The target is a DUF3858 domain-containing protein from Pedobacter.

Target sequence: MENRKTYFAVPFCYNDEDEISYTLPKGYAVEFIPKDIDISSEFGTYSAKFTTKDNTIVYTRTQVMNNKKYAPEKYNEYVDFYKKIYQADKQKAVLTKVQ

Starting nanobody, numbered sequentially along the chain rather than by an antibody scheme: QVQLVESGGGLVQAGDSLRLSCAASGRTRGSIATGWFRQALGKEREFVAVIYWRSGSTYYTDSVKGRFTISRDNAKNTVYLQMNSLKPEDTAVYYCAREVLRFDSGSGTLELEEYWGQGTQVTVSS

In silico complex, binder last:
């Protein structure tokens, strides 16, 4: 597992919302939008979604990390939280060319 | 595809300043964030700083707050890390990375991708 994706979701406290609007390429339509993802744990929360508006796909990604000290016994749960975020970041929408 | 090239590393003495550059080329539309990471010999790579494209928000690891500044120049498609008051513990290979929401016309997918540079060495002698 590549540690770099989980590092952009590094456990320092921040609240940020990333939103990207992507205008569909000419001749393309949306074929598949993945379901919204919400991950909640004692270590923080994560959400990601693709939505459509007119000729645009909007991607929204929010991550909140709790600034707490955790017992060593919690380490495996902490790693599992980051693994879920990593898998969530691999979700993709599919566009298809309209003839 | 996005290519990232770091530059500006070198050997300096404690207290000196350096400015690292991360020049991006290729399809950078849909960028979400650009960050700097570092890896000291024998240690895991660690987060240093990040700048978010839409908001312009910046975040830093605690050990560099007040000394390092991340910034960007959109016209040059370049992100900078200004490193002031350098310490021997700042010695590391510094990498930049960029997250991009990218459409691949071949596969028809729109997905989050992460691109990395090859790194630039910073060595701070006491």
């Amino acid at each position: 597992m590549e540690n770099r994706k989980t590092y952009f979701a590094v456990p320092f406290c921040y609240n940020d919302e990333d939103e990207i609007s992507y205008t569909l390429p000419k001749g393309y339509a949306v074929e598949f939008i993945p379901k919204d993802i919400d991950i909640s744990s004692e270590f923080g929360t994560y959400s990601a979604k693709f939505t459509t508006k007119d000729n645009t796909i909007v991607y929204t990604r929010t991550q909140v990390m709790n600034n707490k000290k955790y017992a060593p016994e919690k380490y495996n749960e902490y790693v599992d939280f980051y693994k879920k975020i990593y898998q969530a970041d691999k979700q993709k929408a599919v566009l298809t060319k309209v003839q | 595809q996005v290519q990232l090239v770091e530059s500006g590393g070198g050997l300096v003495q404690a207290g000196d300043s350096l400015r690292l550059s991360c020049a991006a080329s290729g399809r950078t539309r849909g960028s979400i964030a650009t960050g700097w990471f570092r890896q000291a010999l024998g240690k895991e790579r660690e987060f240093v700083a990040v700048i978010y494209w839409r908001s312009g928000s910046t975040y830093y690891t605690d050990s560099v707050k007040g000394r390092f500044t991340i910034s960007r120049d959109n016209a040059k498609n370049t992100v900078y890390l200004q490193m002031n008051s350098l310490k021997p513990e700042d010695t590391a290979v510094y990498y930049c990375a960029r997250e991009v929401l990218r459409f691949d016309s071949g596969s028809g997918t729109l997905e989050l991708e992460e691109y990395w540079g090859q790194g630039t060495q910073v060595t701070v002698s006491s």

The structures of target and binder are models, and every binding outcome is a prediction drawn from them rather than a measurement.

The first mutant of the starting nanobody, which serves as the parent, combines R54Q and L110G. In CDR2, Arg54 rests against target Glu19 and hydrogen-bonds to its backbone. In CDR3, Leu110 lies on target Tyr22, Ile57 and Ala93, and pairs with Ala93 through a backbone hydrogen bond. The predicted effect is negative, and the mutant cannot be placed reliably on the target. Glycine removes a hydrophobic side chain and loosens the backbone, a plausible cost, although losing the arginine may also contribute.

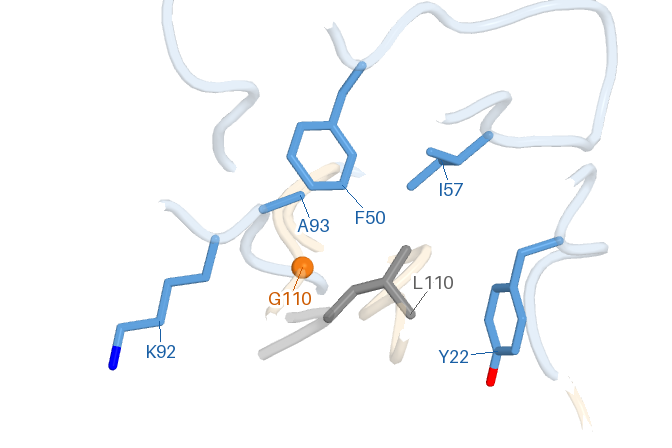
L110G, overlaid on the parent's pose near target Tyr22, Ile57 and Ala93, with the old side chain in gray, the new one in orange and target residues in blue. Here and below, any dashes link polar atoms that lie close in one sampled model; the text goes by what most predictions agree on, which may be fewer bonds.

R29S replaces a CDR1 arginine that has no stable contact with the target. Predicted binding is essentially unchanged, and the parent stays. Ser29 is equally detached, which probably explains the indifference. Elsewhere, binder Arg54 gains a salt bridge to target Glu19, while binder Val50 leaves target Phe8.

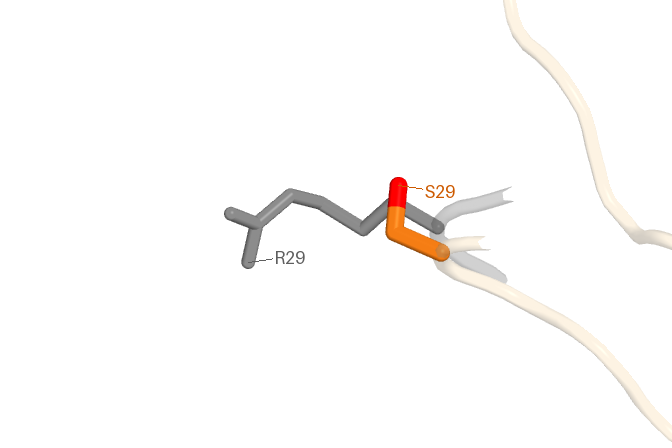
R29S, with no target residue close enough to be drawn.

Y59K alters the binder's CDR2 tyrosine that lies against target Phe12 and Tyr14. The substitution is expected to leave affinity about the same and is not retained. The mutant's position is uncertain, so the lysine's contacts are unknown, but the result suggests that this aromatic ring is dispensable.

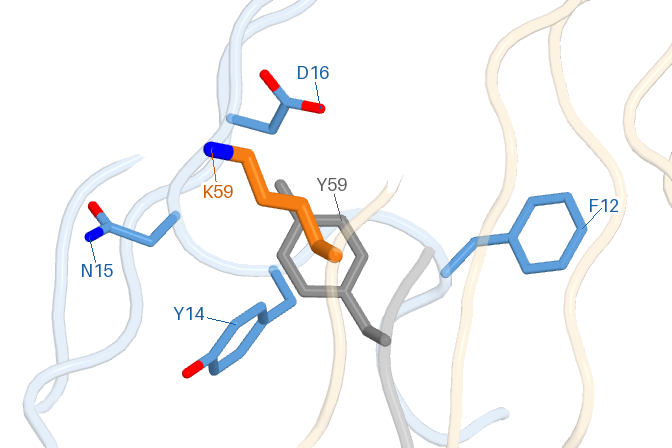
Y59K beside target Phe12, Tyr14, Asn15 and Asp16.

F103H and L110K both fall in CDR3. Phe103 sits among target Tyr22, Pro25, Tyr28 and Leu95, next to the Tyr22, Ile57 and Ala93 surface covered by binder Leu110. The pair is predicted to weaken binding, and no dependable complex emerges. Both substitutions bring polar groups to a largely nonpolar patch, where they would probably shed water without finding compensating partners.

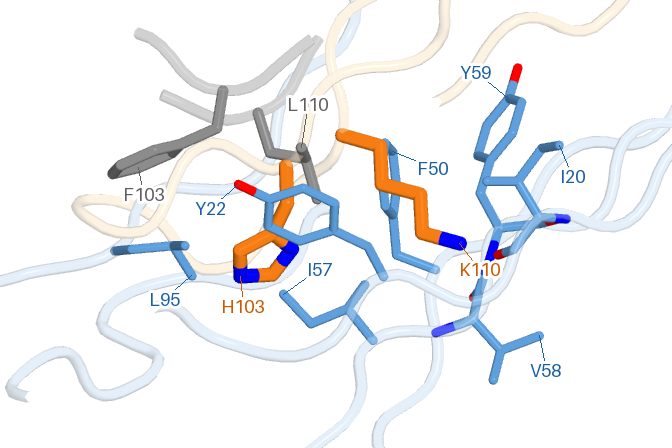
L110K and F103H, overlaid on the parent's pose near target Ile20, Tyr22, Ile57 and Leu95.

The next mutant carries S55R and L112M. Ser55 in CDR2 only grazes target Asp16, while Leu112 in CDR3 packs against target Asp89. Together they are expected to reduce affinity. The binding geometry is unresolved, so it is unclear whether the arginine reaches the aspartate, or whether the flexible methionine fits less well than branched leucine.

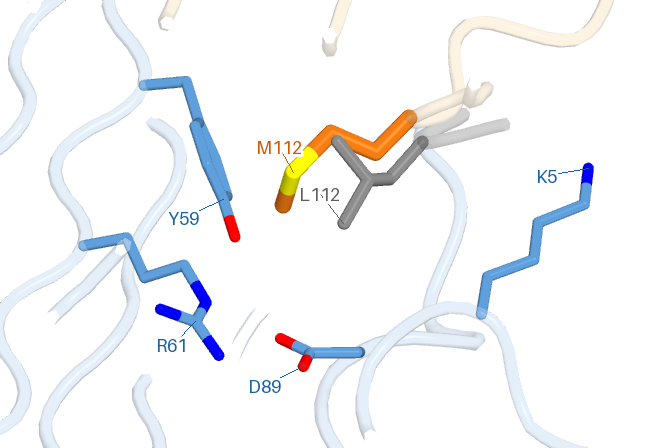
L112M near target Lys5, Tyr59, Arg61 and Asp89.

Y59M removes the binder ring that meets target Phe12 and Tyr14, and G108F adds a ring to a CDR3 glycine whose backbone hydrogen-bonds to that of target Leu95. Here the predicted effect is negative, with no trustworthy pose. Since position 59 has already tolerated lysine, the bulky phenylalanine is a reasonable suspect, but the two effects cannot be separated.

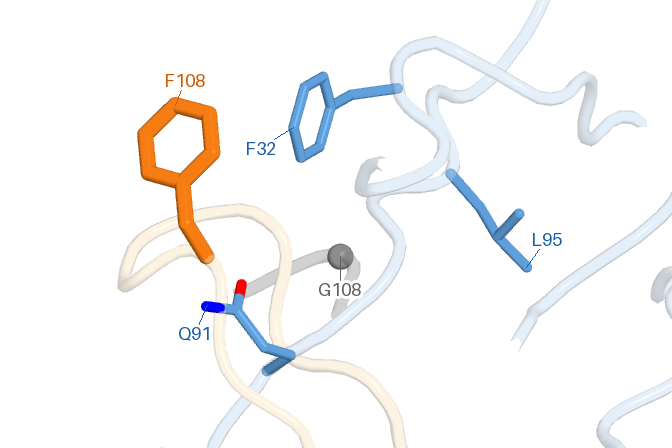
G108F, overlaid on the parent's pose near target Phe32, Gln91 and Leu95.

Y59T again changes the binder's contact with target Phe12 and Tyr14, this time alongside S105T, at a CDR3 serine that skims target Tyr28. This mutant is predicted to weaken binding. Each threonine introduces a branch close to the backbone, which can restrict a loop or strand, but without a well-defined complex the cause remains open.

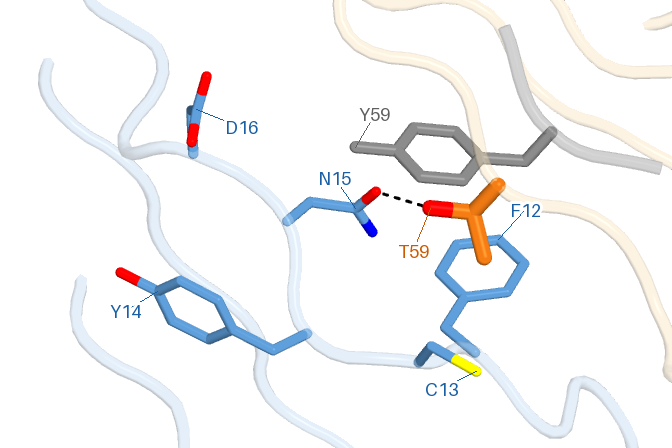
Y59T beside target Phe12, Cys13, Tyr14 and Asp16.

Y52H is paired with G108W. Tyr52 in CDR2 lies over target Asp16 and Asp18, and Gly108 makes the backbone link to target Leu95. Affinity is expected to fall, and the model settles on no clear arrangement. As with phenylalanine, a large ring at position 108 may be hard to accommodate, though the histidine could share responsibility.

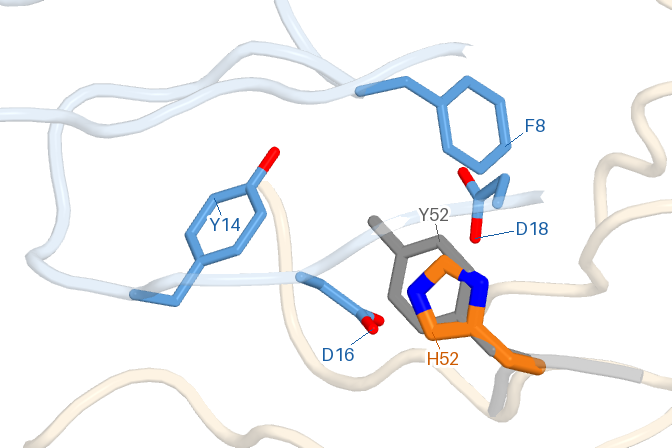
Y52H, overlaid on the parent's pose near target Phe8, Tyr14, Asp16 and Asp18.

L101V and L112M change two CDR3 leucines. Leu101 reaches target Ile20, Phe50 and Tyr59, and Leu112 touches target Asp89. The combination is predicted to weaken binding and leaves the pose in doubt. Valine may be too short to fill the hydrophobic site, but methionine at position 112 has now appeared in two unfavorable mutants and could itself be the cause.

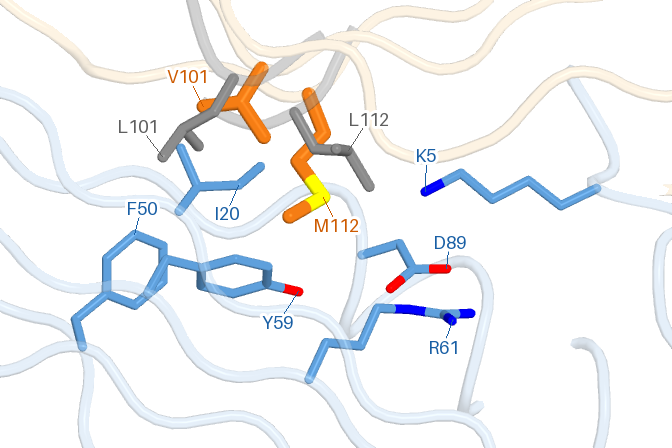
L112M and L101V among target Ile20, Phe50, Tyr59, Arg61 and Asp89.

E111I replaces a CDR3 glutamate that lies along target Lys92 and forms a salt bridge with it. The predicted effect is negative, and the isoleucine's contacts cannot be established. A branched hydrophobic residue is probably a poor neighbor for this lysine, since it offers nothing to the charged tip.

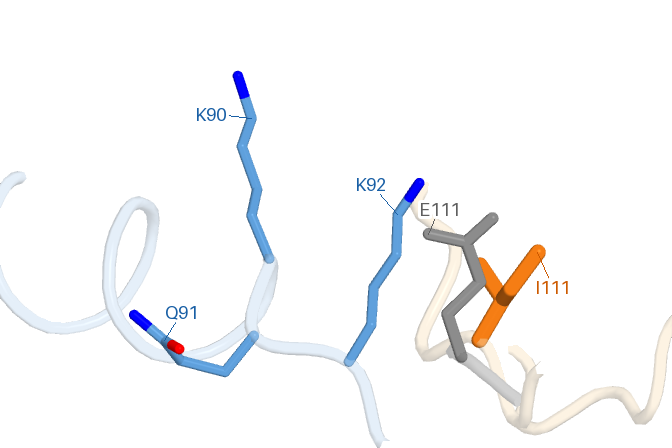
E111I beside target Lys90, Gln91 and Lys92.

E99V concerns another CDR3 glutamate. Glu99 packs against target Phe8 and forms a salt bridge with target Arg61, but also lies near the like charge of target Asp89. The substitution is expected to enhance affinity, and this mutant becomes the parent. Val99 keeps the Phe8 contact and gives up both charge interactions. A small nonpolar residue may suit the aromatic neighbor while relieving repulsion, enough here to outweigh the lost bridge. Binder Val50 also leaves target Phe8, and binder Glu111 loses its salt bridge to target Lys92, so that bridge appears not to be essential.

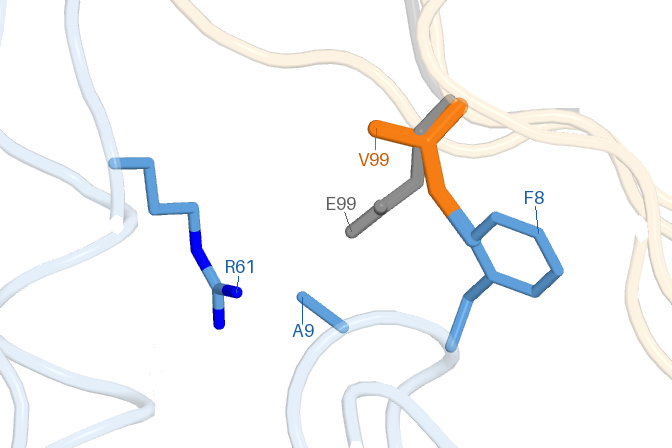
E99V near target Phe8, Ala9 and Arg61.

L112Y is made in this new parent, where Leu112 touches target Tyr59 as well as Asp89. It is predicted to weaken binding sharply, and no convincing complex is obtained. Because the substitution stands alone, the loss belongs to position 112, where a site that accepts leucine probably lacks room for a rigid aromatic ring.

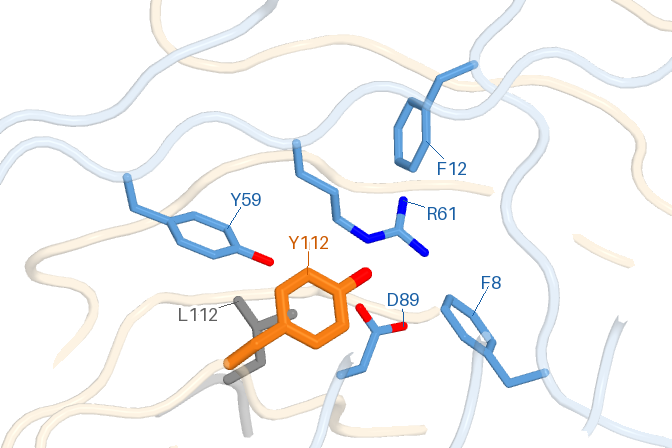
L112Y among target Phe8, Phe12, Tyr59, Arg61 and Asp89.

G108L adds an aliphatic side chain to the glycine that pairs with the backbone of target Leu95. The predicted effect is neutral, so the parent is kept. Leu108 preserves the hydrogen bond and adds packing against target Tyr28 and Leu95. Glycine is therefore not required, although the extra contact brings no evident benefit.

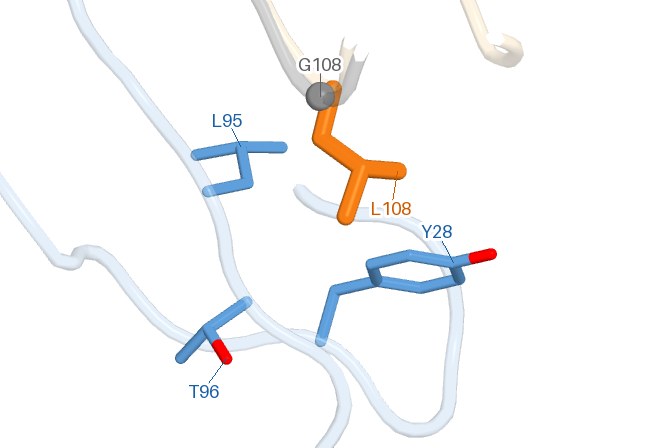
G108L beside target Tyr28, Leu95 and Thr96.

I32L is combined with V99E, which restores the original glutamate. Ile32 in CDR1 contacts target Asp18, Ile20 and Tyr59, while Val99 contacts target Phe8. Little change in affinity is expected, and neither substitution is carried forward. The nanobody shifts on the target, and Leu32 exchanges target Tyr59 for Arg61 while keeping Asp18 and Ile20. Glu99 regains both its bridge to target Arg61 and its proximity to Asp89, and binder Glu111 again bridges to target Lys92. The advantage of valine thus seems to depend on the neighboring residues and the pose.

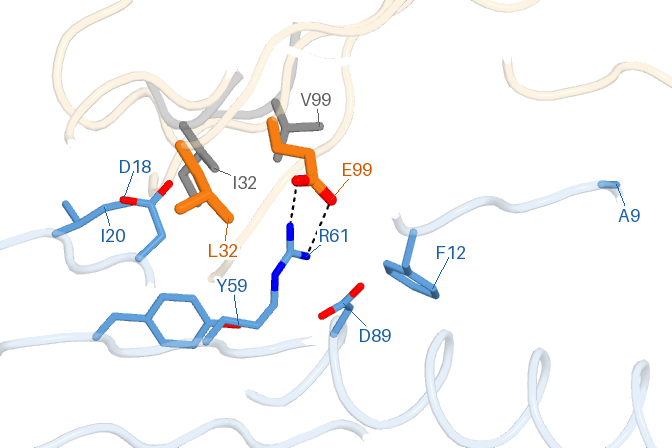
I32L and V99E near target Asp18, Ile20, Tyr59, Arg61 and Asp89.

A33V enlarges a CDR1 alanine that just reaches target Phe8, and L112W enlarges the leucine against target Tyr59 and Asp89. The predicted effect is strongly negative, and the mutant has no reliable placement. The result echoes L112Y and is consistent with crowding at position 112, although Val33 may add to the loss.

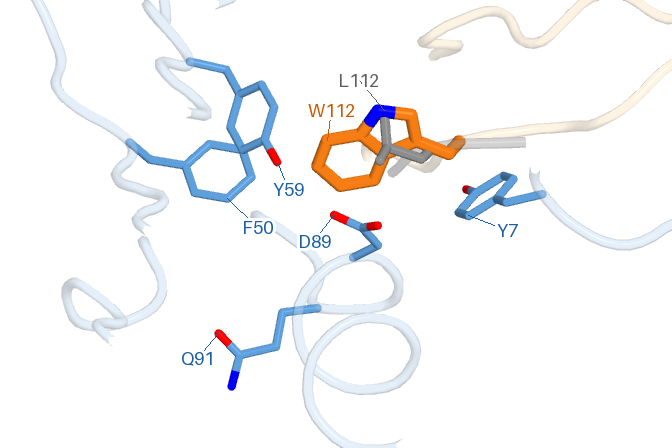
L112W near target Tyr7, Phe50, Tyr59, Asp89 and Gln91.

I32F and Y52V add a ring at one position and remove one at another. In the parent, Ile32 meets target Asp18, Ile20 and Tyr59, and Tyr52 meets target Cys13, Asp16 and Asp18. Binding is predicted to remain about level, and the parent stands. Phe32 keeps the old contacts and adds target Arg61, while Val52 trades target Cys13 for Tyr14. Binder Ser57 gains a hydrogen bond to target Asp16 and binder Tyr59 reaches target Asn15, but binder Leu101 loses target Tyr59. Either both positions are permissive or the gains and losses cancel.

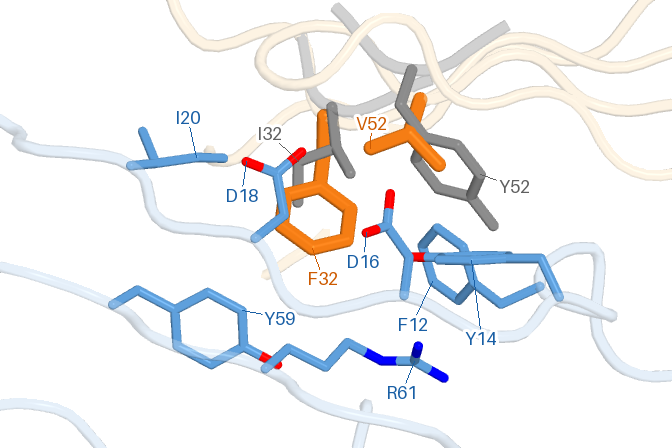
I32F and Y52V near target Tyr14, Asp16, Asp18, Ile20, Tyr59 and Arg61.

V50Y changes a CDR2 valine with no persistent target contact in this parent, and F103S changes the phenylalanine set among target Tyr22, Pro25, Tyr28 and Leu95. The mutant is expected to reduce affinity greatly, and its orientation is undetermined. Serine would leave the hydrophobic patch largely uncovered, in keeping with the earlier loss involving F103H, but a bulky Tyr50 could also interfere.

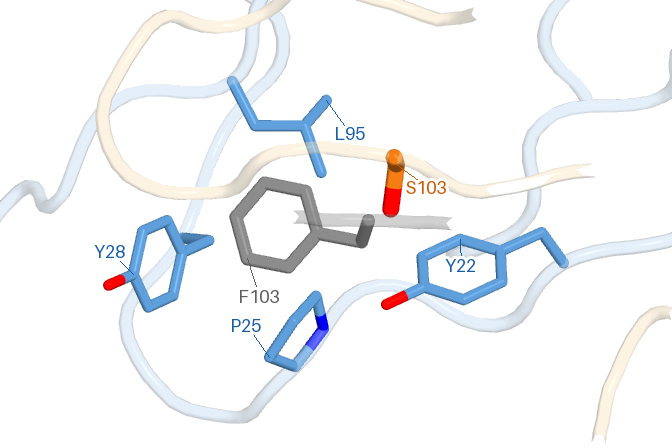
F103S, overlaid on the parent's pose near target Tyr22, Pro25, Tyr28 and Leu95.

Y52K is joined by E113Y. Tyr52 rests on target Cys13, Asp16 and Asp18, whereas Glu113 in CDR3 makes no lasting contact with the target. The pair is predicted to strengthen binding, and both substitutions pass into the new parent. Lys52 forms salt bridges with target Asp16 and Asp18, and binder Tyr59 gains a hydrogen bond to Asp16. Tyr113 remains off the interface. Charge complementarity is an attractive explanation, since neither tyrosine, histidine nor valine offers a dependable positive charge to these aspartates, but an indirect effect of Tyr113 cannot be excluded.

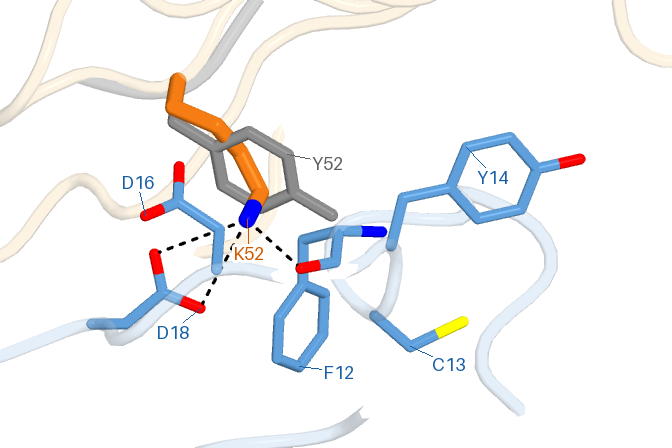
Y52K beside target Phe12, Cys13, Tyr14, Asp16 and Asp18.

Y59K returns, now with S105E. Binder Tyr59 currently packs against target Tyr14 and hydrogen-bonds to Asp16, while Ser105 lightly touches target Tyr28. The predicted effect is positive, and both substitutions are kept. Lys59 only brushes target Cys13 and Tyr14, and Glu105 remains at the margin of target Tyr28. Binder Val50 now meets target Pro11, binder Arg54 swaps its backbone hydrogen bond to target Glu19 for a salt bridge, and binder Leu112 leaves target Asp89. The new side chains' own contacts do not explain the gain. Because Y59K alone was neutral in the starting nanobody, the benefit may come from Glu105, the changed background or the combination.

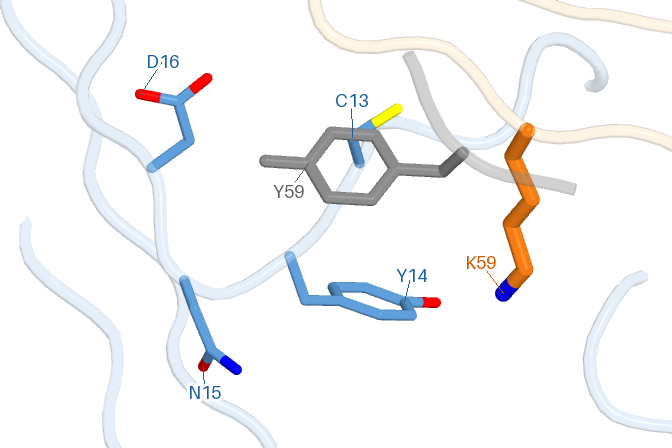
Y59K beside target Cys13, Tyr14, Asn15 and Asp16.

This mutant is the best design overall, carrying Y52K, Y59K, E99V, S105E and E113Y. It is predicted to bind far more strongly than the starting nanobody, and its interface is modeled with moderate confidence.

Final sequence: QVQLVESGGGLVQAGDSLRLSCAASGRTRGSIATGWFRQALGKEREFVAVIKWRSGSTKYTDSVKGRFTISRDNAKNTVYLQMNSLKPEDTAVYYCARVVLRFDEGSGTLELYEYWGQGTQVTVSS

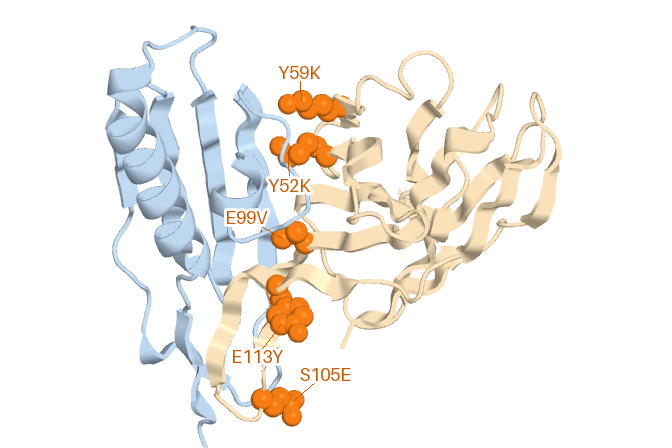
The final complex, with the target in pale blue, the binder in pale orange and the side chains that differ from the start as orange spheres.

Against this target, the predictions favor a hydrophobic CDR3 laid along the target's strands. Binder Phe103 covers target Tyr22, Pro25, Tyr28 and Leu95, Leu110 covers target Tyr22, Ile57 and Ala93, and Leu101 meets target Ile20 and Phe50. Backbone hydrogen bonds from binder positions 108 and 110 to target Leu95 and Ala93 align the loop. Smaller or more polar replacements for those three side chains accompany predicted losses, although always in double mutants. Leucine is preferred at binder position 112, finally against target Phe8 and Tyr59, and aromatic residues there are best avoided. A small nonpolar residue suits binder position 99, against target Phe8, Val10 and Phe12, though its advantage depends on context. Glutamate is preferred to isoleucine at binder position 111, beside target Lys92.

On the CDR2 side, the predictions favor positive and polar groups facing the target's acidic stretch: binder Lys52 against Asp16 and Asp18, Arg54 against Glu19, and Ser55 and Ser57 hydrogen-bonded to Asp16. Binder positions 29, 32 and 108 tolerate some variation without a predicted gain, though large rings at 108 appear only in unfavorable mutants.